The starting design is a nanobody of 121 residues, modelled against a bacterial GIY-YIG domain-containing protein.

Target sequence: MERGGWTYIMTNKPRGVLYIGVTAHLAARVAQHREGLGSAFCRRYNLQRLVLAEPHSSIEEAIAREKALKAWKRAWKVALIEKVNPCWHDLADDIGLAS

Starting binder sequence: QVQLQESGGGLVQPGGSLRLSCAASGFTISSSMMSWVRQAPGEGREWVSTIFVRTGVMYYADSVEGRFTIARDNVKNTLYLLMDSLKSDDTAVYYCARNVQSIDRGDVIYWGQGTQVTVSS

Co-folded model of the target and the binder:
């Protein structure tokens, strides 16, 4: 149970380029993305804003959600983000990152 | 010292409503990421809902979306879970949790003691 997981979305700007990821350690993973170490895709498009961060009871559930979201149409991903985070706030400010 | 104390559980009929409360002390919820998690008998813990209190960004598990509402009162330093249209599948111990994310120490979760919700006819 203590090994929960996160399904998350990074972007460069509201309604911008979206990167969907999964992690057991959200703060560390977001910090990697911001340092350009998280993925080549995120580095190429400067995806530094955390705009969706869904917790799950296990990493397996988080992985399943990530796979499902990757199969969604872009419009559905944007709608999901806007449903829960309509102002596209950078949620990294709320997860203990010093930035 | 961080403490979370849940209350408001009980026995309710299907279709009924309950409001759970989680009184927090030792930290201010207004800048925290707070969650509700439940555990049914013989099952693992299931995430229910999370709020990023500063921004008001809220997430719900598919199984409760449209029926449950997470809320907070920053003045009372209290988190709520408003549960409507309760089903027998909602029977569980409900825990309040504070998620603290740390680059150096990893993710830490502070748990409450839990409150029992039983939905039966």
């Amino acid at each position: 149970m203590e090994r929960g997981g996160w399904t998350y979305i990074m972007t460069n700007k509201p309604r911008g380029v979206l990167y969907i990821g999964v992690t057991a350690h959200l703060a560390a993973r977001v910090a990697q993305h911001r340092e350009g170490l998280g993925s080549a895709f995120c580095r190429r498009y400067n995806l530094q804003r955390l705009v969706l961060a869904e917790p799950h009871s296990s990493i397996e559930e988080a992985i399943a959600r990530e796979k499902a979201l990757k199969a969604w149409k872009r419009a559905w991903k944007v709608a999901l983000i806007e449903k829960v985070n309509p102002c596209w706030h950078d949620l990294a400010d709320d997860i203990g990152l010093a930035s | 010292q961080v403490q979370l104390q849940e209350s408001g559980g009980g026995l309710v009929q299907p279709g009924g409503s309950l409001r759970l409360s989680c009184a927090a002390s030792g930290f201010t919820i207004s800048s925290s990421m707070m969650s509700w998690v439940r555990q049914a008998p013989g099952e693992g813990r299931e995430w229910v809902s999370t709020i990023f209190v500063r921004t008001g960004v809220m997430y719900y598990a598919d199984s409760v979306e449209g029926r449950f509402t997470i809320a907070r009162d920053n003045v009372k330093n209290t988190l709520y879970l408003l549960m409507d249209s309760l089903k027998s599948d909602d029977t569980a111990v409900y825990y309040c949790a504070r998620n603290v994310q740390s680059i150096d120490r990893g993710d830490v979760i502070y748990w409450g003691q839990g409150t029992q919700v039983t939905v039966s006819s």

None of these binders has been made or assayed; all structures and binding effects are predictions. Residues are numbered sequentially along each chain, not by an antibody scheme.

The binder's CDR2 loop lies across the target, with F52 against target L91 and D94, R54 salt-bridged to D93 and D94, and Y59 hydrogen-bonded to the backbone of A53. From CDR1, M33 meets target W6 and I95, while CDR3 reaches the helix carrying A27. In the framework, W47 rests on target P55 and H56, and E65 pairs with K83.

How does binding shift, if at all, with Q101F and I103V together? It is predicted to shift upward, and this mutant becomes the current lead. In CDR3, F101 keeps the glutamine's contacts with target A27 and I95 and adds W6 and L26. The shorter V103 stays on A27 and A31 but gives up L97. An aromatic ring plausibly suits this nonpolar patch, though the pair cannot show which replacement is responsible.

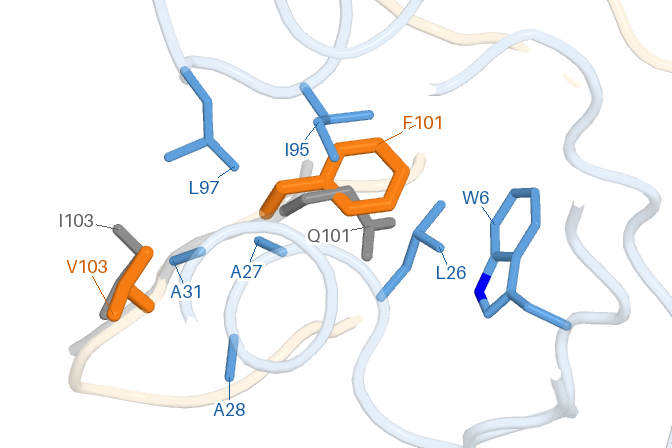
Q101F and I103V near target W6, L26, A27, A31 and I95, with old side chains gray, new ones orange and target residues blue. Each close-up shows one of several predicted models, with close polar atoms joined by dashes; only those that persist from model to model count as bonds in the text.

Do F52S and V57L strengthen the binder's hold on the target? No, predicted binding gets weaker. In CDR2, S52 trades the ring's packing against target L91 and D94 for a hydrogen bond to D94, while L57 adds V84 to its neighbours N85 and L91. Binder W47 and Y59 also lose their hydrogen bonds to the target, and the gains apparently fail to cover the losses.

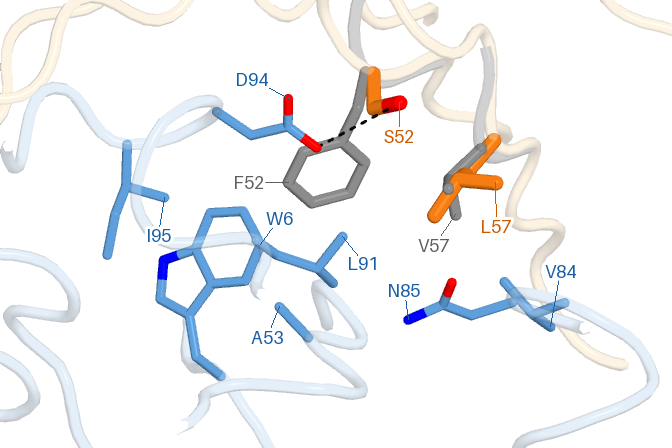
F52S and V57L beside target V84, N85, L91 and D94.

Does R54H weaken the interaction? Yes, it weakens the modelled interaction. In the current lead, this CDR2 arginine only grazes target D93 and D94; the histidine makes a backbone hydrogen bond to D94. Those contacts do not explain the decline, but a positive charge near two aspartates may help even without a close pairing.

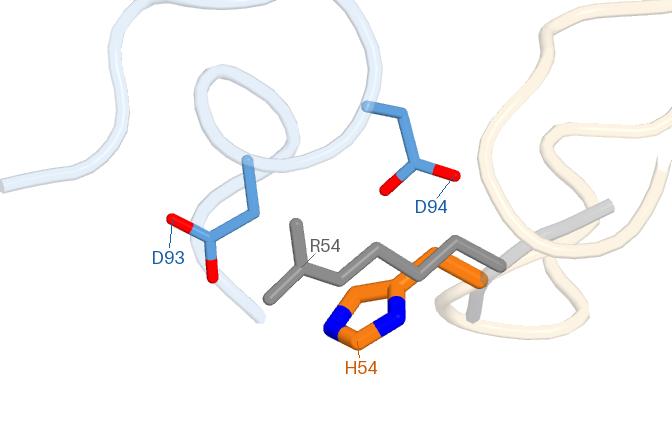
R54H beside target D93 and D94.

Does I109L make the association less stable? No, computed stability is about the same, and the lead is unchanged. This CDR3 isoleucine just brushes target M1 and E2, and leucine brushes only M1, so there seems little for such a mild replacement to disturb.

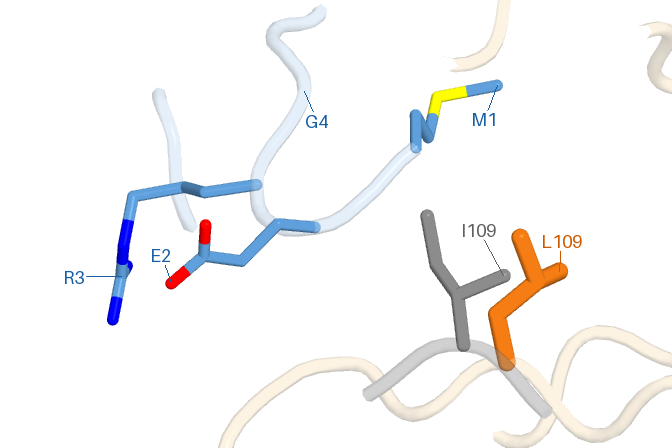
I109L near target M1, E2, R3 and G4.

If we make D107W, do we lose affinity? Yes, predicted affinity falls sharply. The CDR3 aspartate hydrogen-bonds to the backbone of target L26, and with tryptophan there the binder cannot be placed reliably. A bulky, uncharged ring may be a poor substitute for a small acid at the start of this helix.

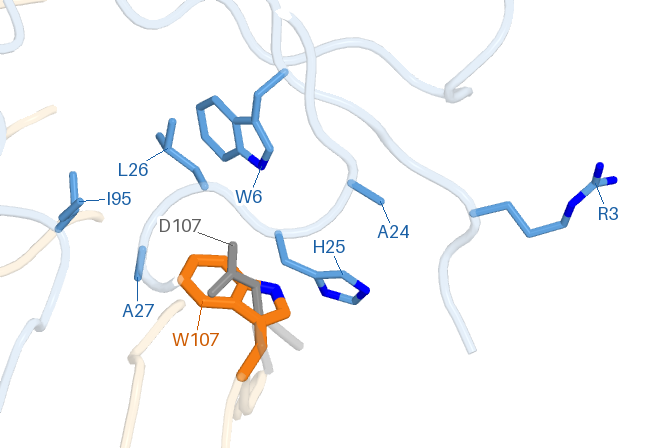
D107W with target W6, H25, L26 and A27.

What's the binding outcome of Y59N with D107G? A large predicted reduction. In CDR2, Y59 lies against target A53, E54 and V84 and bonds to the A53 backbone, while D107 bonds to that of L26. The mutant has no dependable bound structure, so its contacts are unknown, and neither replacement can be blamed alone.

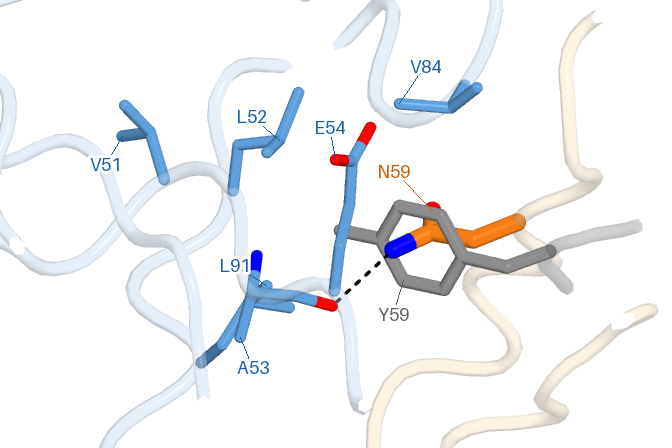
Y59N with target A53, E54, V84 and L91.

Which way, if any, does binding move with V108K? It moves upward in the prediction, so K108 joins F101 and V103 in the current lead. Neither valine nor lysine keeps a lasting contact with the target at this CDR3 position. Binder W111 newly meets target M1, which suggests an indirect effect, but the contacts leave the gain largely unexplained.

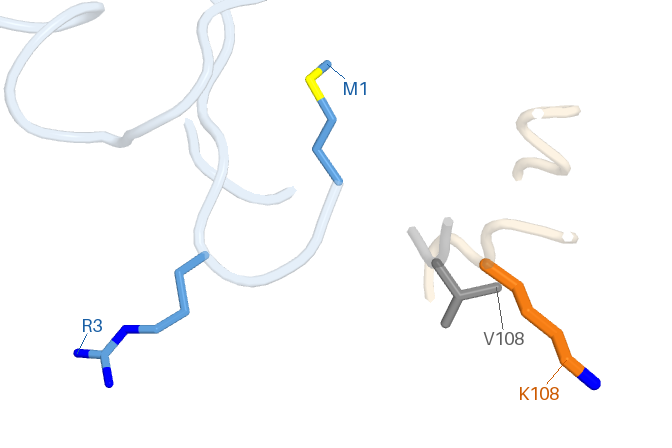
V108K with target M1 and R3.

Does D107E strengthen the binder's grip? No, predicted binding stays roughly where it was, and the lead keeps D107. The longer glutamate loses the hydrogen bond to the target's L26 backbone and only skims W6. That particular bond thus appears dispensable, at least when the side chain remains acidic.

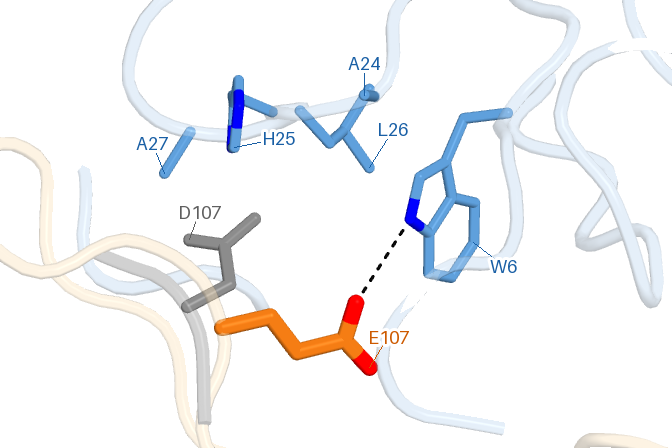
D107E near target W6, H25, L26 and A27.

Does T55L loosen the interaction with the target? No, the modelled interaction is essentially unaffected, and T55 stays. At this CDR2 position, leucine keeps threonine's contact with target H89 and adds D94, while binder I109 and W111 come away from M1. The threonine hydroxyl does not seem to be needed.

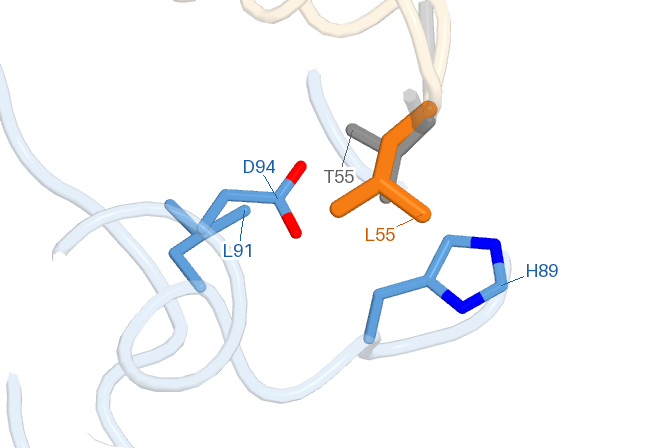
T55L beside target H89, L91 and D94.

Do F101Y and D107L destabilize the association? Yes, it is predicted to become much less stable. In the lead, F101 nestles among target W6, L26, A27 and I95, and D107 bonds to the L26 backbone. No trustworthy arrangement emerges for the mutant. Losing the acid at 107 is a reasonable suspect, given D107W, but the tyrosine may contribute too.

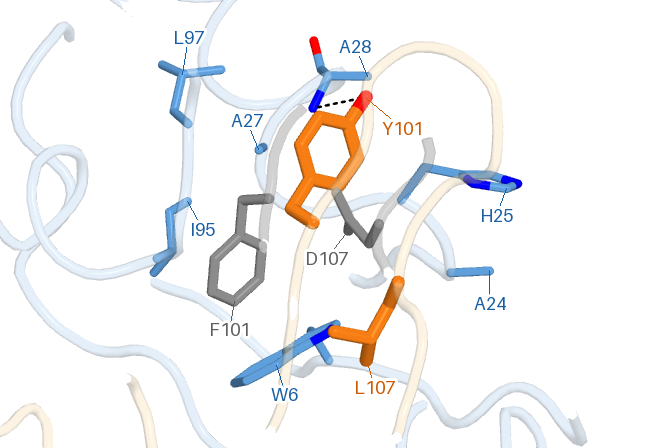
F101Y and D107L near target W6, H25, A27 and I95.

How does binding respond to T55S with I109P? It is predicted to drop steeply. S55 stays against target H89 and gains a hydrogen bond to D94, while P109 loses the isoleucine's contact with M1. The binder also shifts, taking F101 off target L26, A27 and I95 and onto G4 and P55. Proline may distort CDR3, although its effect is not separated from the serine's.

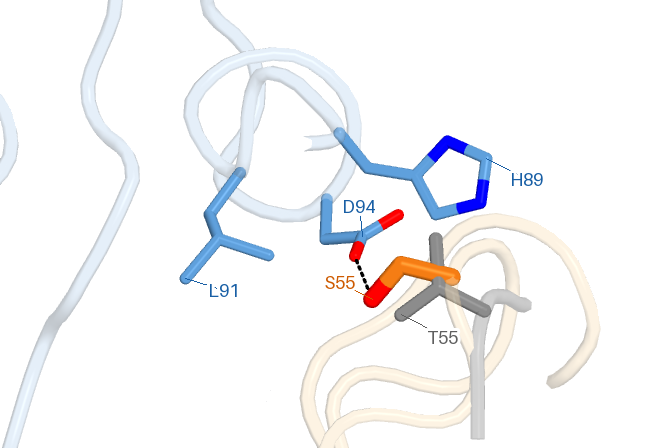
T55S beside target H89, L91 and D94.

Does T55I give the binder a firmer hold? No, computed binding is about level, so the replacement is not carried forward. Isoleucine keeps the contact with target H89 and adds L91, but binder R54 loses its salt bridge to D93. The two effects may offset each other.

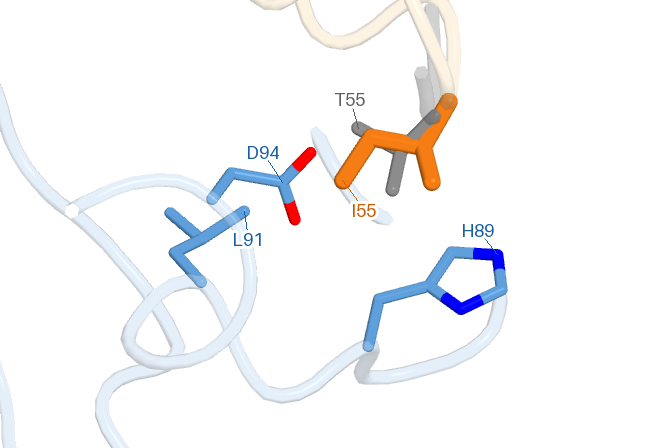
T55I with target H89, L91 and D94.

Does F101Y on its own weaken the interaction? Yes, the predicted interaction is weaker. Tyrosine keeps target A27 but leaves W6, L26 and I95 for A28 and L97, and binder V103 loses A27. The added hydroxyl probably fits poorly in the nonpolar site that holds phenylalanine. The loss is smaller than with D107L alongside, which points to a separate cost at 107.

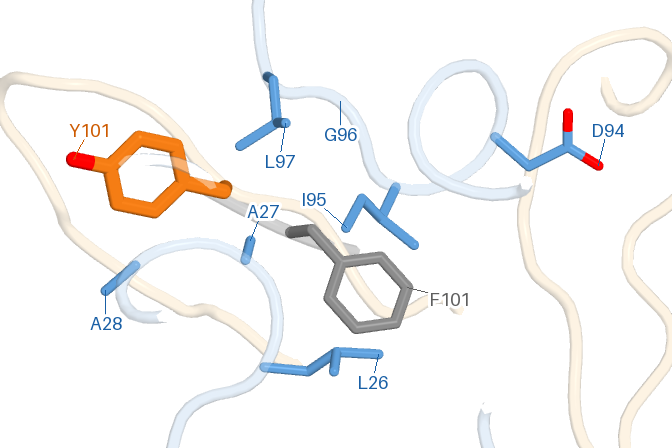
F101Y among target L26, A27, A28, I95 and L97.

Does T55E make the complex less stable? Yes, the modelled complex is far less stable. Like isoleucine, glutamate touches target H89 and L91, but it also brings a negative charge close to D94. Since both leucine and isoleucine are tolerated here, repulsion is a likelier cause than size.

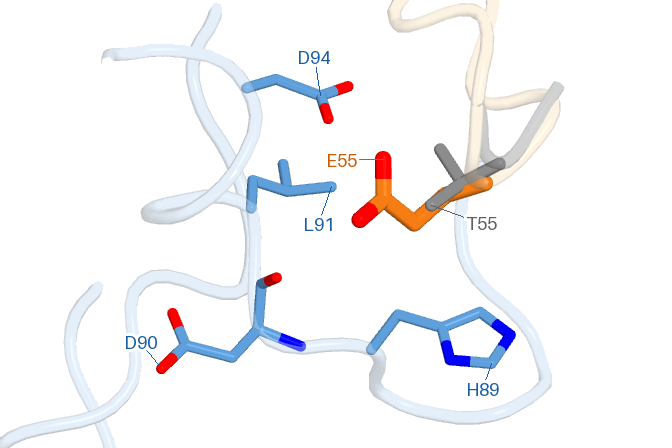
T55E near target H89, D90, L91 and D94.

If we make R54G and Y59F, does affinity suffer? Yes, expected affinity falls a long way. In the current lead, R54 forms salt bridges with target D93 and D94, whereas glycine scarcely reaches D94. Lacking a hydroxyl, F59 loses the bond to the A53 backbone; it keeps V84 but exchanges A53, E54 and P55 for L52 and L91. Two polar anchors go at once, so their shares of the loss are unknown.

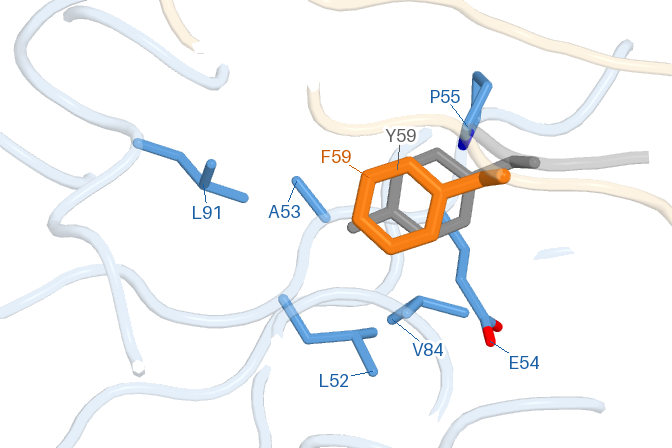
Y59F with target L52, A53, E54, P55, V84 and L91.

What do R54E and D107E together do to binding? They bring a large computed reduction. E54 puts an acid beside target D93 and D94, where arginine has its salt bridges. E107 hydrogen-bonds to target W6 in place of the L26 backbone. Because D107E alone changes little, the charge reversal at 54 is the probable cause.

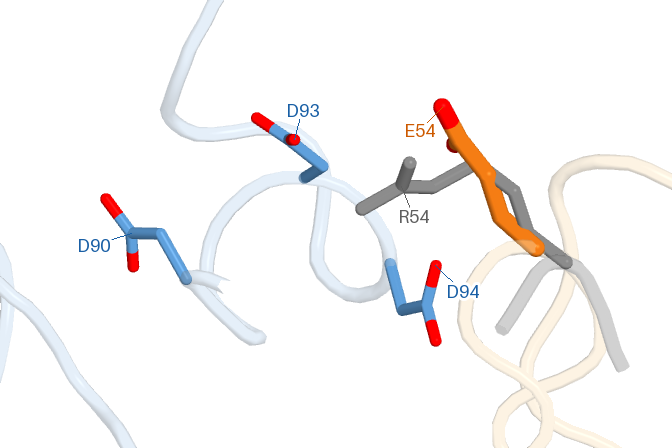
R54E near target D90, D93 and D94.

How does binding shift, if at all, with Y59A? It shifts far downward in the prediction. Alanine loses the tyrosine's hydrogen bond and its packing along the target strand from A53 to P55, keeping only a faint touch on V84. Binder T50 also leaves target P55, and W47 loses its backbone bond to S57. The tyrosine appears to help seat its neighbours as well as itself.

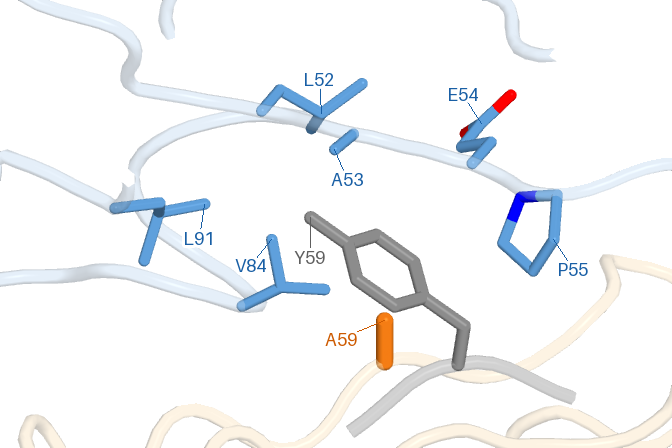
Y59A beside target A53, E54, P55 and V84.

Does F101G tighten the binder's hold? No, predicted binding gets weaker. The ring's packing against target W6, L26, A27 and I95 gives way to glancing contacts with A27 and G96 through A98. Binder M33 and D107 find new hydrogen bonds to the target backbone, but E65 loses its salt bridge to K83. As with F101Y, vacating the nonpolar patch seems costly.

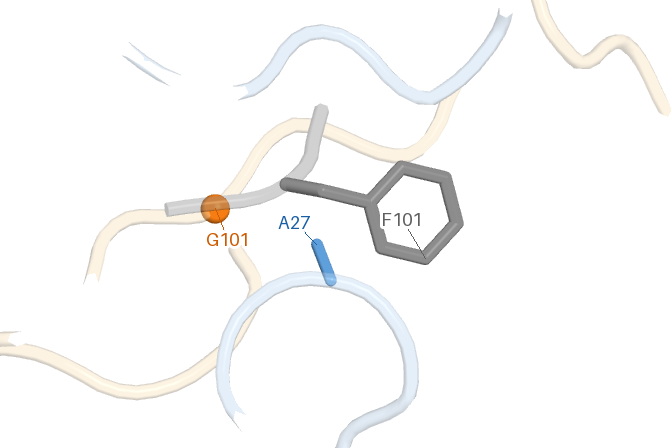
F101G near target A27, with the old binder laid onto the new pose.

Does M33I weaken the interaction between binder and target? No, the predicted interaction tightens greatly, and this mutant becomes the current lead. The CDR1 methionine leans on target W6, whereas isoleucine lies against D94; binder V103 also gains A28, and I109 lets go of M1. A stiffer, branched side chain may seat the loops better, but these modest contact changes do not account for so large a gain.

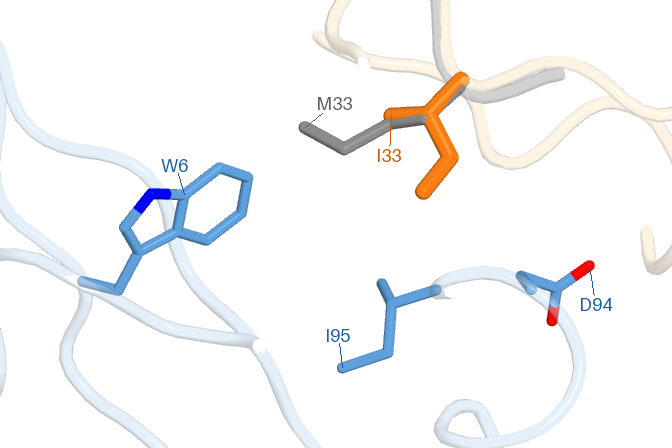
M33I with target W6, D94 and I95.

Which design ranks best overall? It is the one carrying M33I, Q101F, I103V and V108K. Its interface is modelled with confidence, and it is predicted to bind far better than the start.

Final binder sequence: QVQLQESGGGLVQPGGSLRLSCAASGFTISSSIMSWVRQAPGEGREWVSTIFVRTGVMYYADSVEGRFTIARDNVKNTLYLLMDSLKSDDTAVYYCARNVFSVDRGDKIYWGQGTQVTVSS

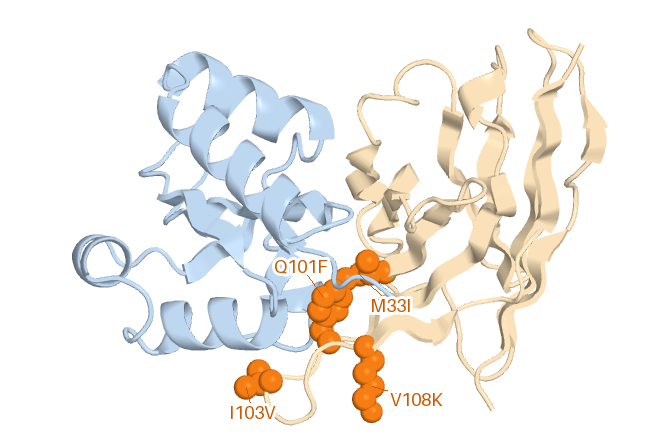
The whole final complex, with the target pale blue, the binder pale orange and side chains that differ from the start as orange spheres.

What, then, does this target want from a binder? The predictions favor tyrosine at binder position 59, to lie along the target's A53 strand and bond to its backbone; arginine at 54, facing D93 and D94; and phenylalanine at 101, among W6, L26, A27 and I95. They favor an acid at 107, either aspartate or glutamate. Isoleucine is strongly preferred to methionine at 33, and lysine beats valine at 108, though neither preference is well explained by contacts. Binder W47, F52 and V103 supply further packing, but none is tested alone.

Position 55 accepts threonine, leucine or isoleucine about equally. The predictions disfavor acids at 54 or 55 near the target's aspartates, alanine at 59, tyrosine or glycine at 101, and tryptophan at 107. Serine at 52 and proline at 109 also call for caution, although each appears only alongside another replacement.